# Designing a minibinder against a putative phage tail assembly chaperone

The target is a putative phage tail assembly chaperone from Escherichia coli.

Target sequence: MTFIPTVKAYNDLQNDFMPDNKIAPLKNYLRRIVIKEHRDLLNQLLEKPGMPASLATAVNNEFVPEVEITVKK

Starting binder sequence: SKEALEAAAEDIAIARFAIQELTFSIKAIESGNRSDMVKRRYTHFYEMYADDPSSVVPAVPKDSKEWKELMRVLAEAKKVYEEVIKELNQ

Predicted complex (target, then binder):
Amino acid sequence: MTFIPTVKAYNDLQNDFMPDNKIAPLKNYLRRIVIKEHRDLLNQLLEKPGMPASLATAVNNEFVPEVEITVKK
Amino acid sequence: SKEALEAAAEDIAIARFAIQELTFSIKAIESGNRSDMVKRRYTHFYEMYADDPSSVVPAVPKDSKEWKELMRVLAEAKKVYEEVIKELNQ
């Protein structure tokens, strides 16, 4: 499954993630950044409890260190 | 029950997400990265959990490694929180 994360999508996740609204922002983030060919597969996976947070964790583990290096400048 | 197991799986995954995002922010700040993105991520996740972590991830068992790690990361984050919030309010 292929994701193309962006700084904008990451910031939208951060702004939307709240104590009483956690899962929908995670799902929305993943849907924004997945390639079109994998949207149906993603939607199937997102029905599994813990999958939205687990996928976002995995994606951000690759993406966020890269963005942090760029932003330092 | 199945509902209880699913709630625990969901909240444990959310706790792991928060631990990672807080850890990234702490590492960035400790390395000198003071960008608005890093500071906003840091304060948002810290403040979300700082008052009452159990209200955010209520299904995480308090004897779990995820709970203990979340508490450890929050304590680490508190050390620089006052400095970061001052910078955002300037």

Every structure and every effect on binding described here is computed, not measured.

## Trial 1

The binder change E21→W is predicted to be neutral, so the starting design remains the baseline, the best design so far. In helix 1, E21 hydrogen-bonds to target Y10 and N60. Tryptophan keeps the Y10 bond, gives up N60 and spreads over target L13 and Q14, while binder R41 loses its own bond to Y10. Added burial may offset the lost polar contacts.

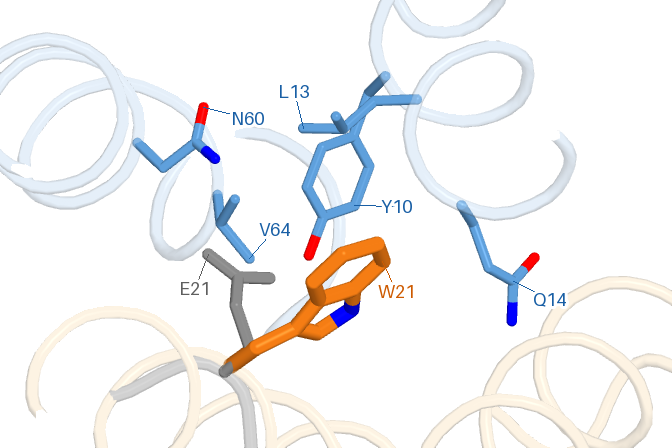
E21→W near target Y10, L13, Q14 and N60, with the old side chain in gray, the new one in orange and target residues in blue. The close-ups each come from a single predicted structure, whose polar contacts are dashed; the discussion ignores those that don't recur across predictions.

## Trial 2

E21→A + R41→G scores far below the baseline and is dropped. Alanine loses the hydrogen bonds to target Y10 and N60. Glycine in helix 2 loses the arginine's bond to target Y10 and its salt bridge with target E68. Stripping this polar network is a likely cause, and glycine may also weaken the helix, but the two changes cannot be separated.

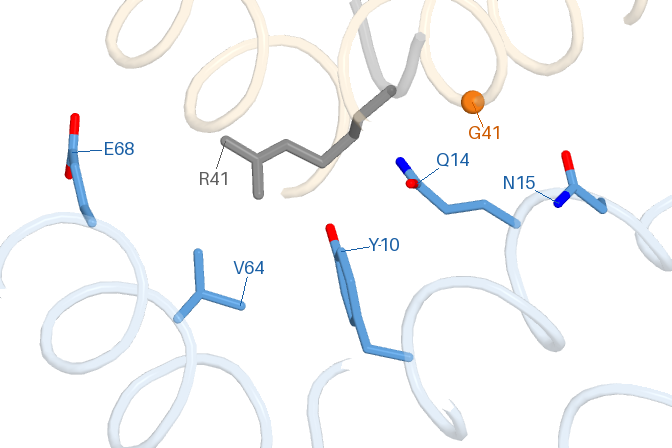
R41→G beside target Y10, Q14, N15 and E68.

## Trial 3

With A13→H, the binder is less likely to bind, by the model. This helix 1 alanine rests against target G50. Histidine keeps that contact and reaches target S54, but binder E21 no longer lies against target Y10. A rigid ring may fit poorly so close to the target backbone.

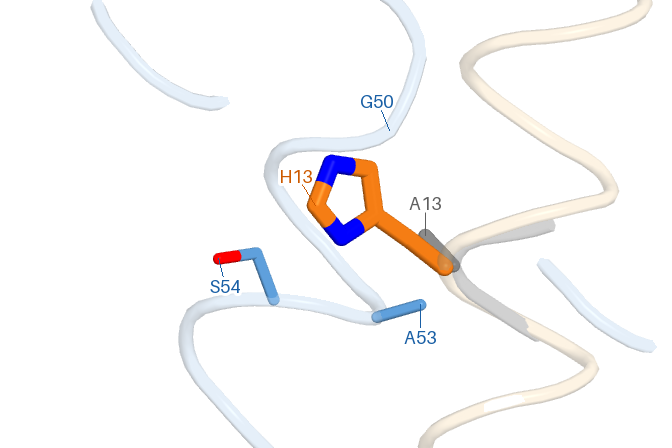
A13→H facing target G50, A53 and S54.

## Trial 4

F24→I + A28→L ranks lower than the baseline. In helix 1, F24 covers target N61, V64 and P65, whereas the shorter, branched isoleucine only grazes target N60. Leucine at 28 hardly reaches target V64, and binder R41 loses its salt bridge with target E68. Leaving the ring's patch uncovered plausibly contributes.

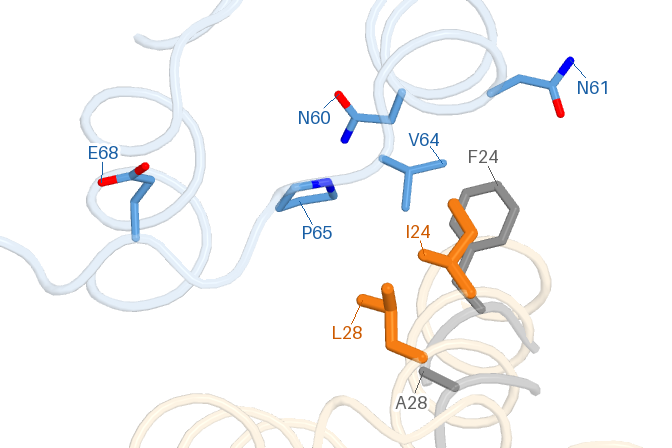
F24→I + A28→L with target N61, V64, P65 and E68.

## Trial 5

E10→G + F17→L is predicted to be strongly deleterious. Both sit in helix 1. Binder F17 fills a largely hydrophobic site formed by target L13, F17, L26, A56 and T57, of which leucine reaches only L26 and T57. Glycine gives up the glutamate's contacts with target I23 and P49 and its bond to the target G50 backbone. An underfilled site and a more flexible helix could each be costly.

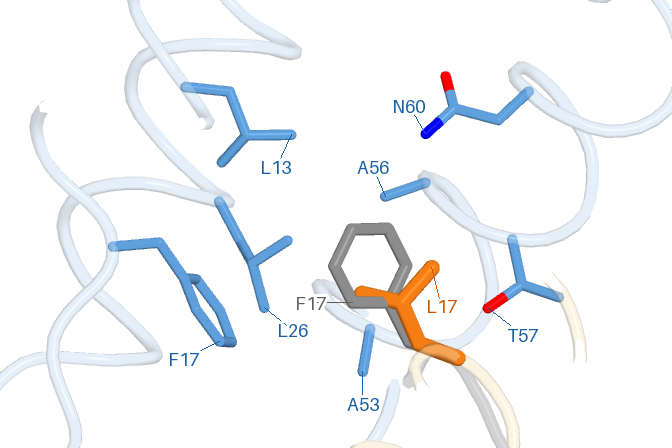
F17→L among target L13, F17, L26, A56 and T57.

## Trial 6

F17→W + Q20→M scores below the baseline. Tryptophan keeps most of the phenylalanine's partners but loses target T57. One helical turn along, methionine lies against target T57, N60 and N61 but cannot make the glutamine's hydrogen bond to the T57 backbone. Binder F45 also leaves target F17, so the larger ring may be disturbing its neighbours.

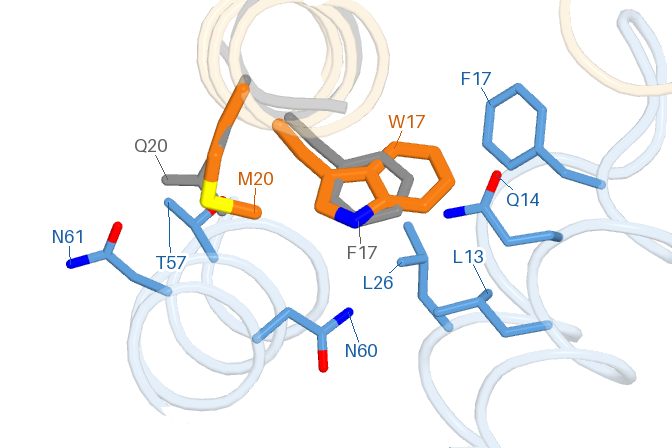
F17→W + Q20→M near target L13, F17, L26, T57 and N61.

## Trial 7

The model finds F24→Y + R41→Y less likely to bind. Y24 adds a hydrogen bond to target N61 but loses target P65. Y41 still touches target Y10 and Q14, without the arginine's bond to Y10 or its salt bridge with target E68. Preserving bulk at these positions seems insufficient, though neither change is tested alone.

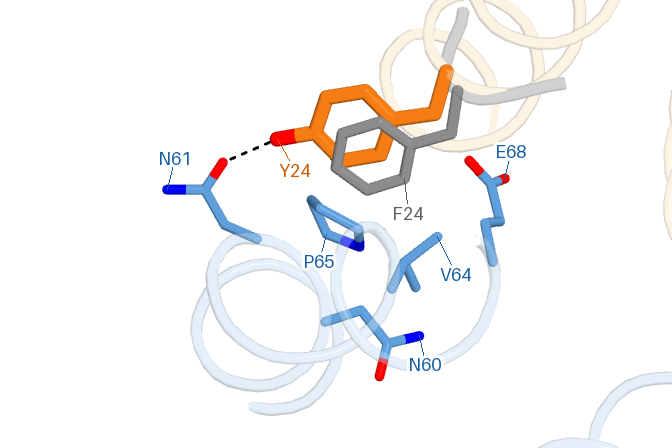
F24→Y beside target N61, V64 and P65.

## Trial 8

A18→L + Y49→L ranks higher and becomes the baseline. In helix 1, A18 has no stable target contact, while the longer leucine reaches target F17, adding hydrophobic cover to its ring. In helix 2, Y49 only brushes that same residue, and L49 makes no lasting contact. The new contact at 18 is a reasonable explanation, but better packing within the binder from either change could also count.

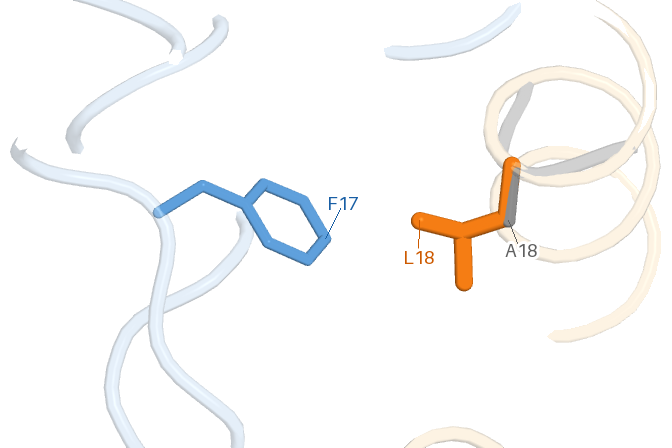
A18→L next to target F17.

## Trial 9

A8→L is predicted to be beneficial and is carried forward into the baseline. Neither residue at this helix 1 position holds a contact with the target, so the interface does not explain the gain. Leucine may help the binder's own fold.

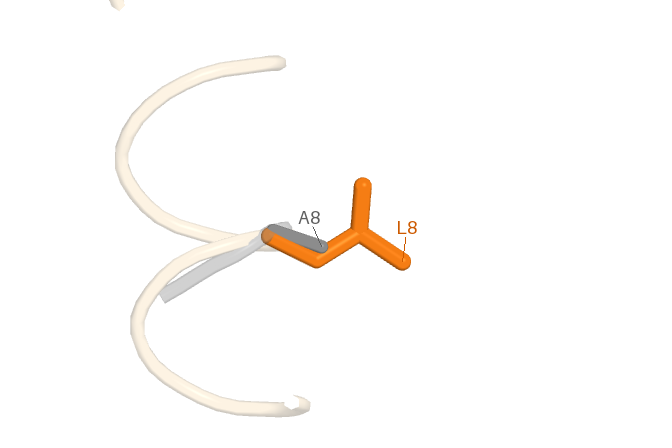
A8→L, with no target residue close enough to be drawn.

## Trial 10

E30→R + K78→R scores below the baseline. These positions, in helices 1 and 3, are clear of the target before and after. Elsewhere, binder F24 loses target N61 and binder R41 no longer rests against target Y10, while binder M37 and R40 gain contacts. Any effect appears indirect, perhaps through the charge reversal at 30.

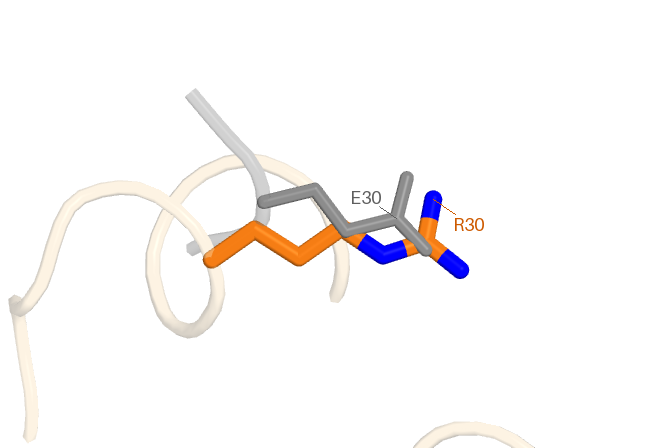
E30→R, with no target residue in drawing range.

## Trial 11

E21→Y + M48→L is predicted to be deleterious. Tyrosine touches target Y10 but makes neither of the glutamate's bonds to target Y10 and N60. In helix 2, leucine retains the methionine's contacts with target F17, M18 and P19. Position 21 is therefore the stronger suspect: unlike tryptophan in trial 1, tyrosine neither keeps the Y10 bond nor gains new partners.

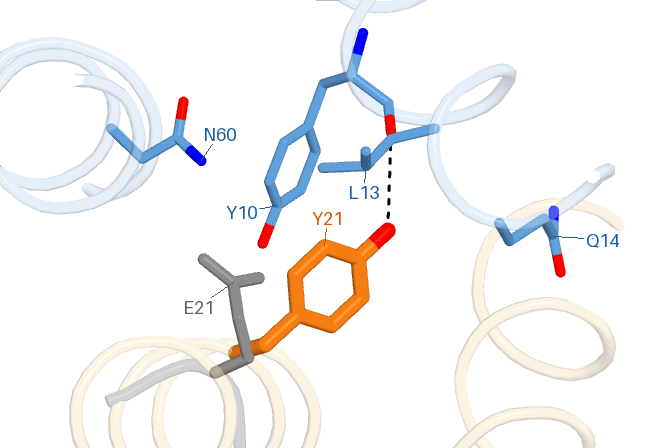
E21→Y near target Y10, L13, Q14 and N60.

## Trial 12

D11→H + F45→I ranks far lower. Position 11 in helix 1 has no stable target contact with either residue. In helix 2, F45 lies against target Q14 and F17, while isoleucine scarcely reaches Q14. Binder I14 also loses target I23. Removing an aromatic neighbour from target F17 may account for much of the drop.

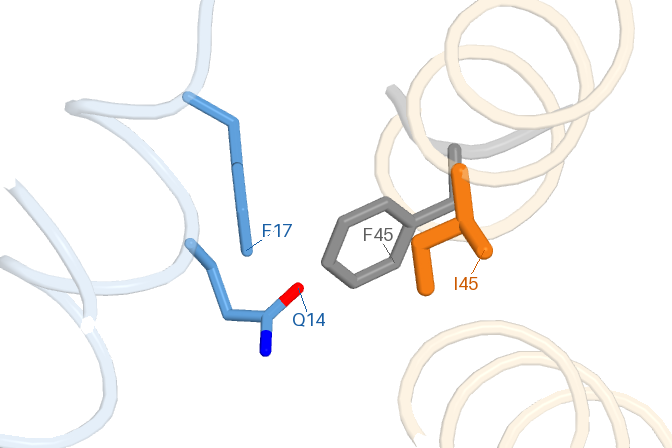
F45→I beside target Q14 and F17.

## Trial 13

A13→E scores level with the baseline and is not kept. Like histidine in trial 3, glutamate touches target G50 and S54, but here binder E10 loses target P49 and its bond to the G50 backbone. A flexible chain may be easier to accommodate than a ring, although reaching S54 brings no net gain in either trial.

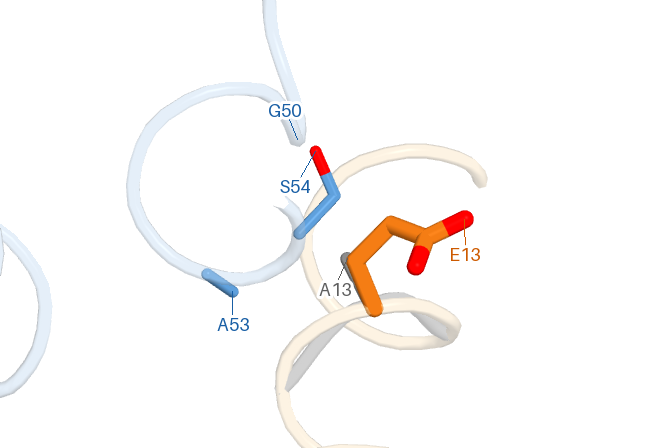
A13→E facing target G50, A53 and S54.

## Trial 14

V56→Y makes the binder much less likely to bind, by the model. This loop valine sits against target P19, and its backbone hydrogen-bonds to target K22. With tyrosine both contacts disappear, and binder I14 loses target I23. The large ring probably cannot fit where valine does, which would displace the loop and its backbone bond.

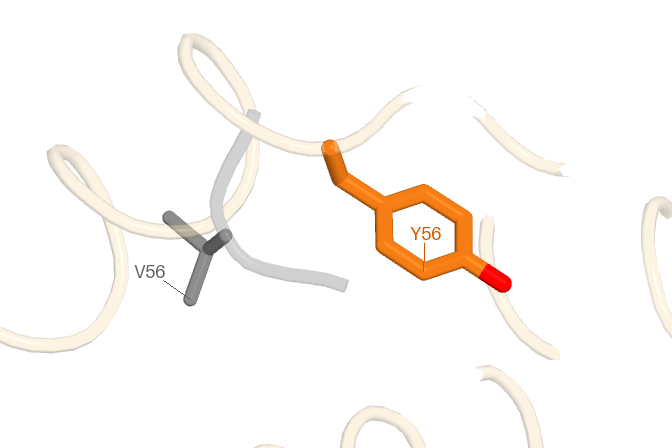
V56→Y, with the old binder laid onto the new pose and no target residue near enough to be drawn.

## Trial 15

E6→H + R40→M falls far below the baseline in score. Early in helix 1, histidine touches target P49 just as glutamate does. Position 40 in helix 2 has no lasting target contact either way. The visible loss is at binder V56, which releases target P19 and K22, as in trial 14. Contacts at the changed positions do not explain why.

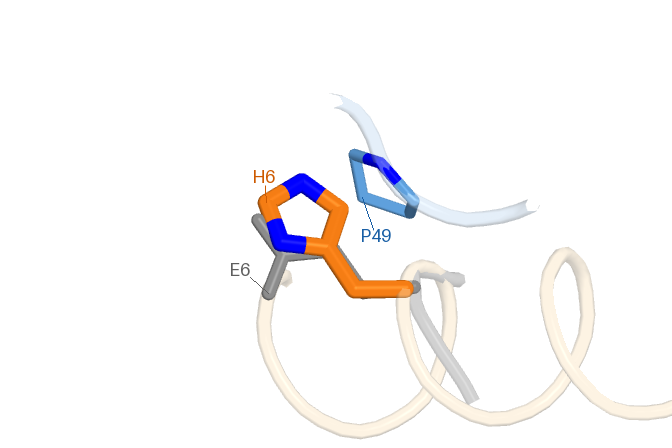
E6→H next to target P49.

## Trial 16

L18→W + M48→F is predicted to be highly deleterious. W18 still contacts target F17, but F48 exchanges the methionine's place against target F17, M18 and P19 for target K22. Binder F17 also loses target L13. Since leucine at 48 preserves the methionine's contacts in trial 11, the added aromatic bulk may be overcrowding this region.

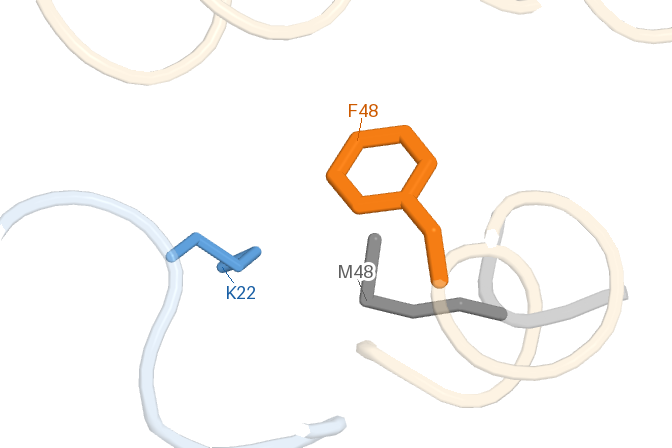
M48→F with target K22, the old binder laid onto the new pose.

## Trial 17

E10→D + A28→S ranks alongside the baseline, which stays unchanged. The shorter aspartate keeps target I23 and the bond to the target G50 backbone, while binder A9 takes over the contact with target P49. Serine adds a hydrogen bond to target E68. Such a bond may be worth little, since it competes with water.

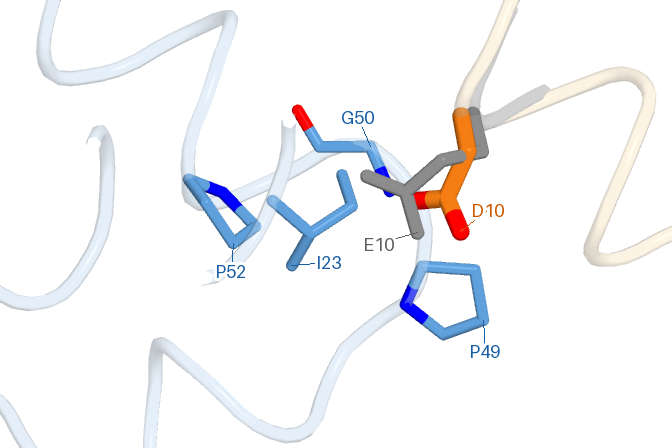
E10→D near target I23, P49 and G50.

## Trial 18

E10→K + S31→N scores above the baseline and replaces it. Lysine only skims target G50, giving up the glutamate's backbone bond and its contacts with target I23 and P49. Late in helix 1, asparagine lightly touches target I69 and V71, where serine has no stable contact, and binder F24 gains I69. The glutamate's contacts thus appear dispensable. Closer seating against I69 or the altered charge may help, but neither change can take the credit alone.

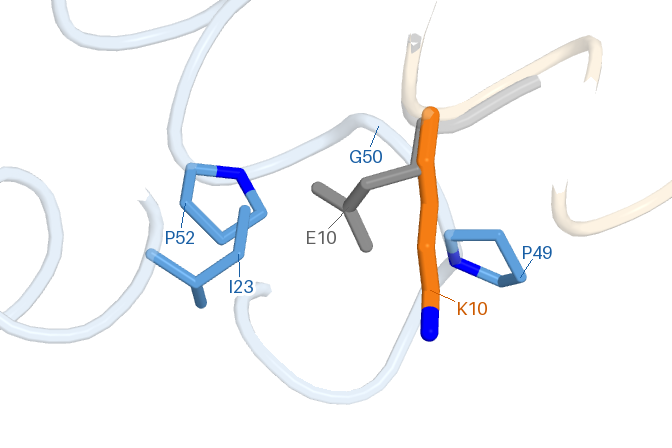
E10→K near target I23, P49 and G50.

## Trial 19

E21→R + N33→D ranks much lower and is discarded. In this baseline, E21 hydrogen-bonds to target Y10, Q14 and N60, whereas arginine bonds only to Q14. In the loop after helix 1, N33 grazes target E68 and aspartate loses that touch. Both changes could bring like charges together: R21 with binder R41, and D33 with target E68.

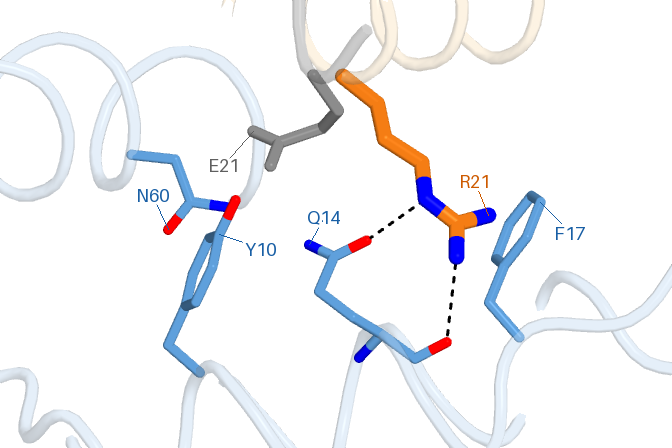
E21→R among target Y10, Q14, F17 and N60.

## The final design

The best design is the one from trial 18, carrying A8→L + E10→K + A18→L + S31→N + Y49→L. It ranks far above the starting design, and its interface is predicted with confidence.

Final binder sequence: SKEALEALAKDIAIARFLIQELTFSIKAIENGNRSDMVKRRYTHFYEMLADDPSSVVPAVPKDSKEWKELMRVLAEAKKVYEEVIKELNQ

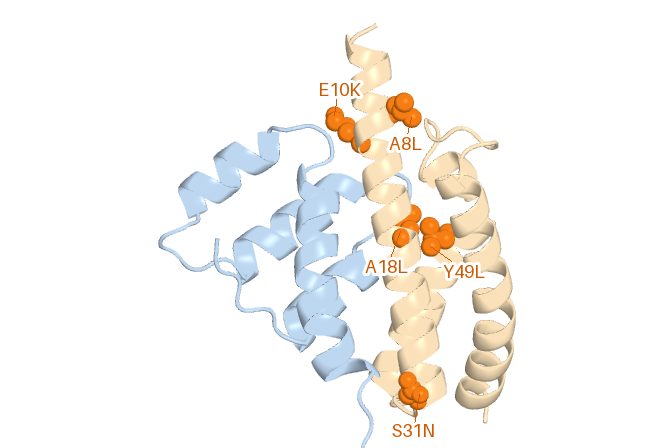
The whole final complex, with the target in pale blue, the binder in pale orange and side chains that differ from the start as orange spheres.

## What this target wants

The predictions favor a hydrophobic centre with closely matched side chains. Binder F17 fills the site at target L13, F17, L26 and A56, while binder L18, F45 and M48 surround target F17. Binder I14 meets target K22 and I23, and binder F24 covers target N61, V64, P65 and I69. The model prefers designs with phenylalanine at 17, 24 and 45 and aliphatic chains at 18 and 48, though this evidence comes from paired changes.

Beside that centre, the predictions favor polar partners: binder Q20 for the target T57 backbone, binder E21 for target Y10, Q14 and N60, and binder R41 for the charge of target E68. Tryptophan is tolerated at 21, without a gain. In the loop, compact V56 suits target P19 and lets the backbone bond to target K22.

Binder position 10 needs no acid, as the best design has lysine there together with N31. Leucine at 8 is predicted to help without touching the target. On the model's evidence, the things to avoid are histidine at 13, tyrosine at 56, large rings at 18 and 48 together, and stripping the side chains from both 21 and 41.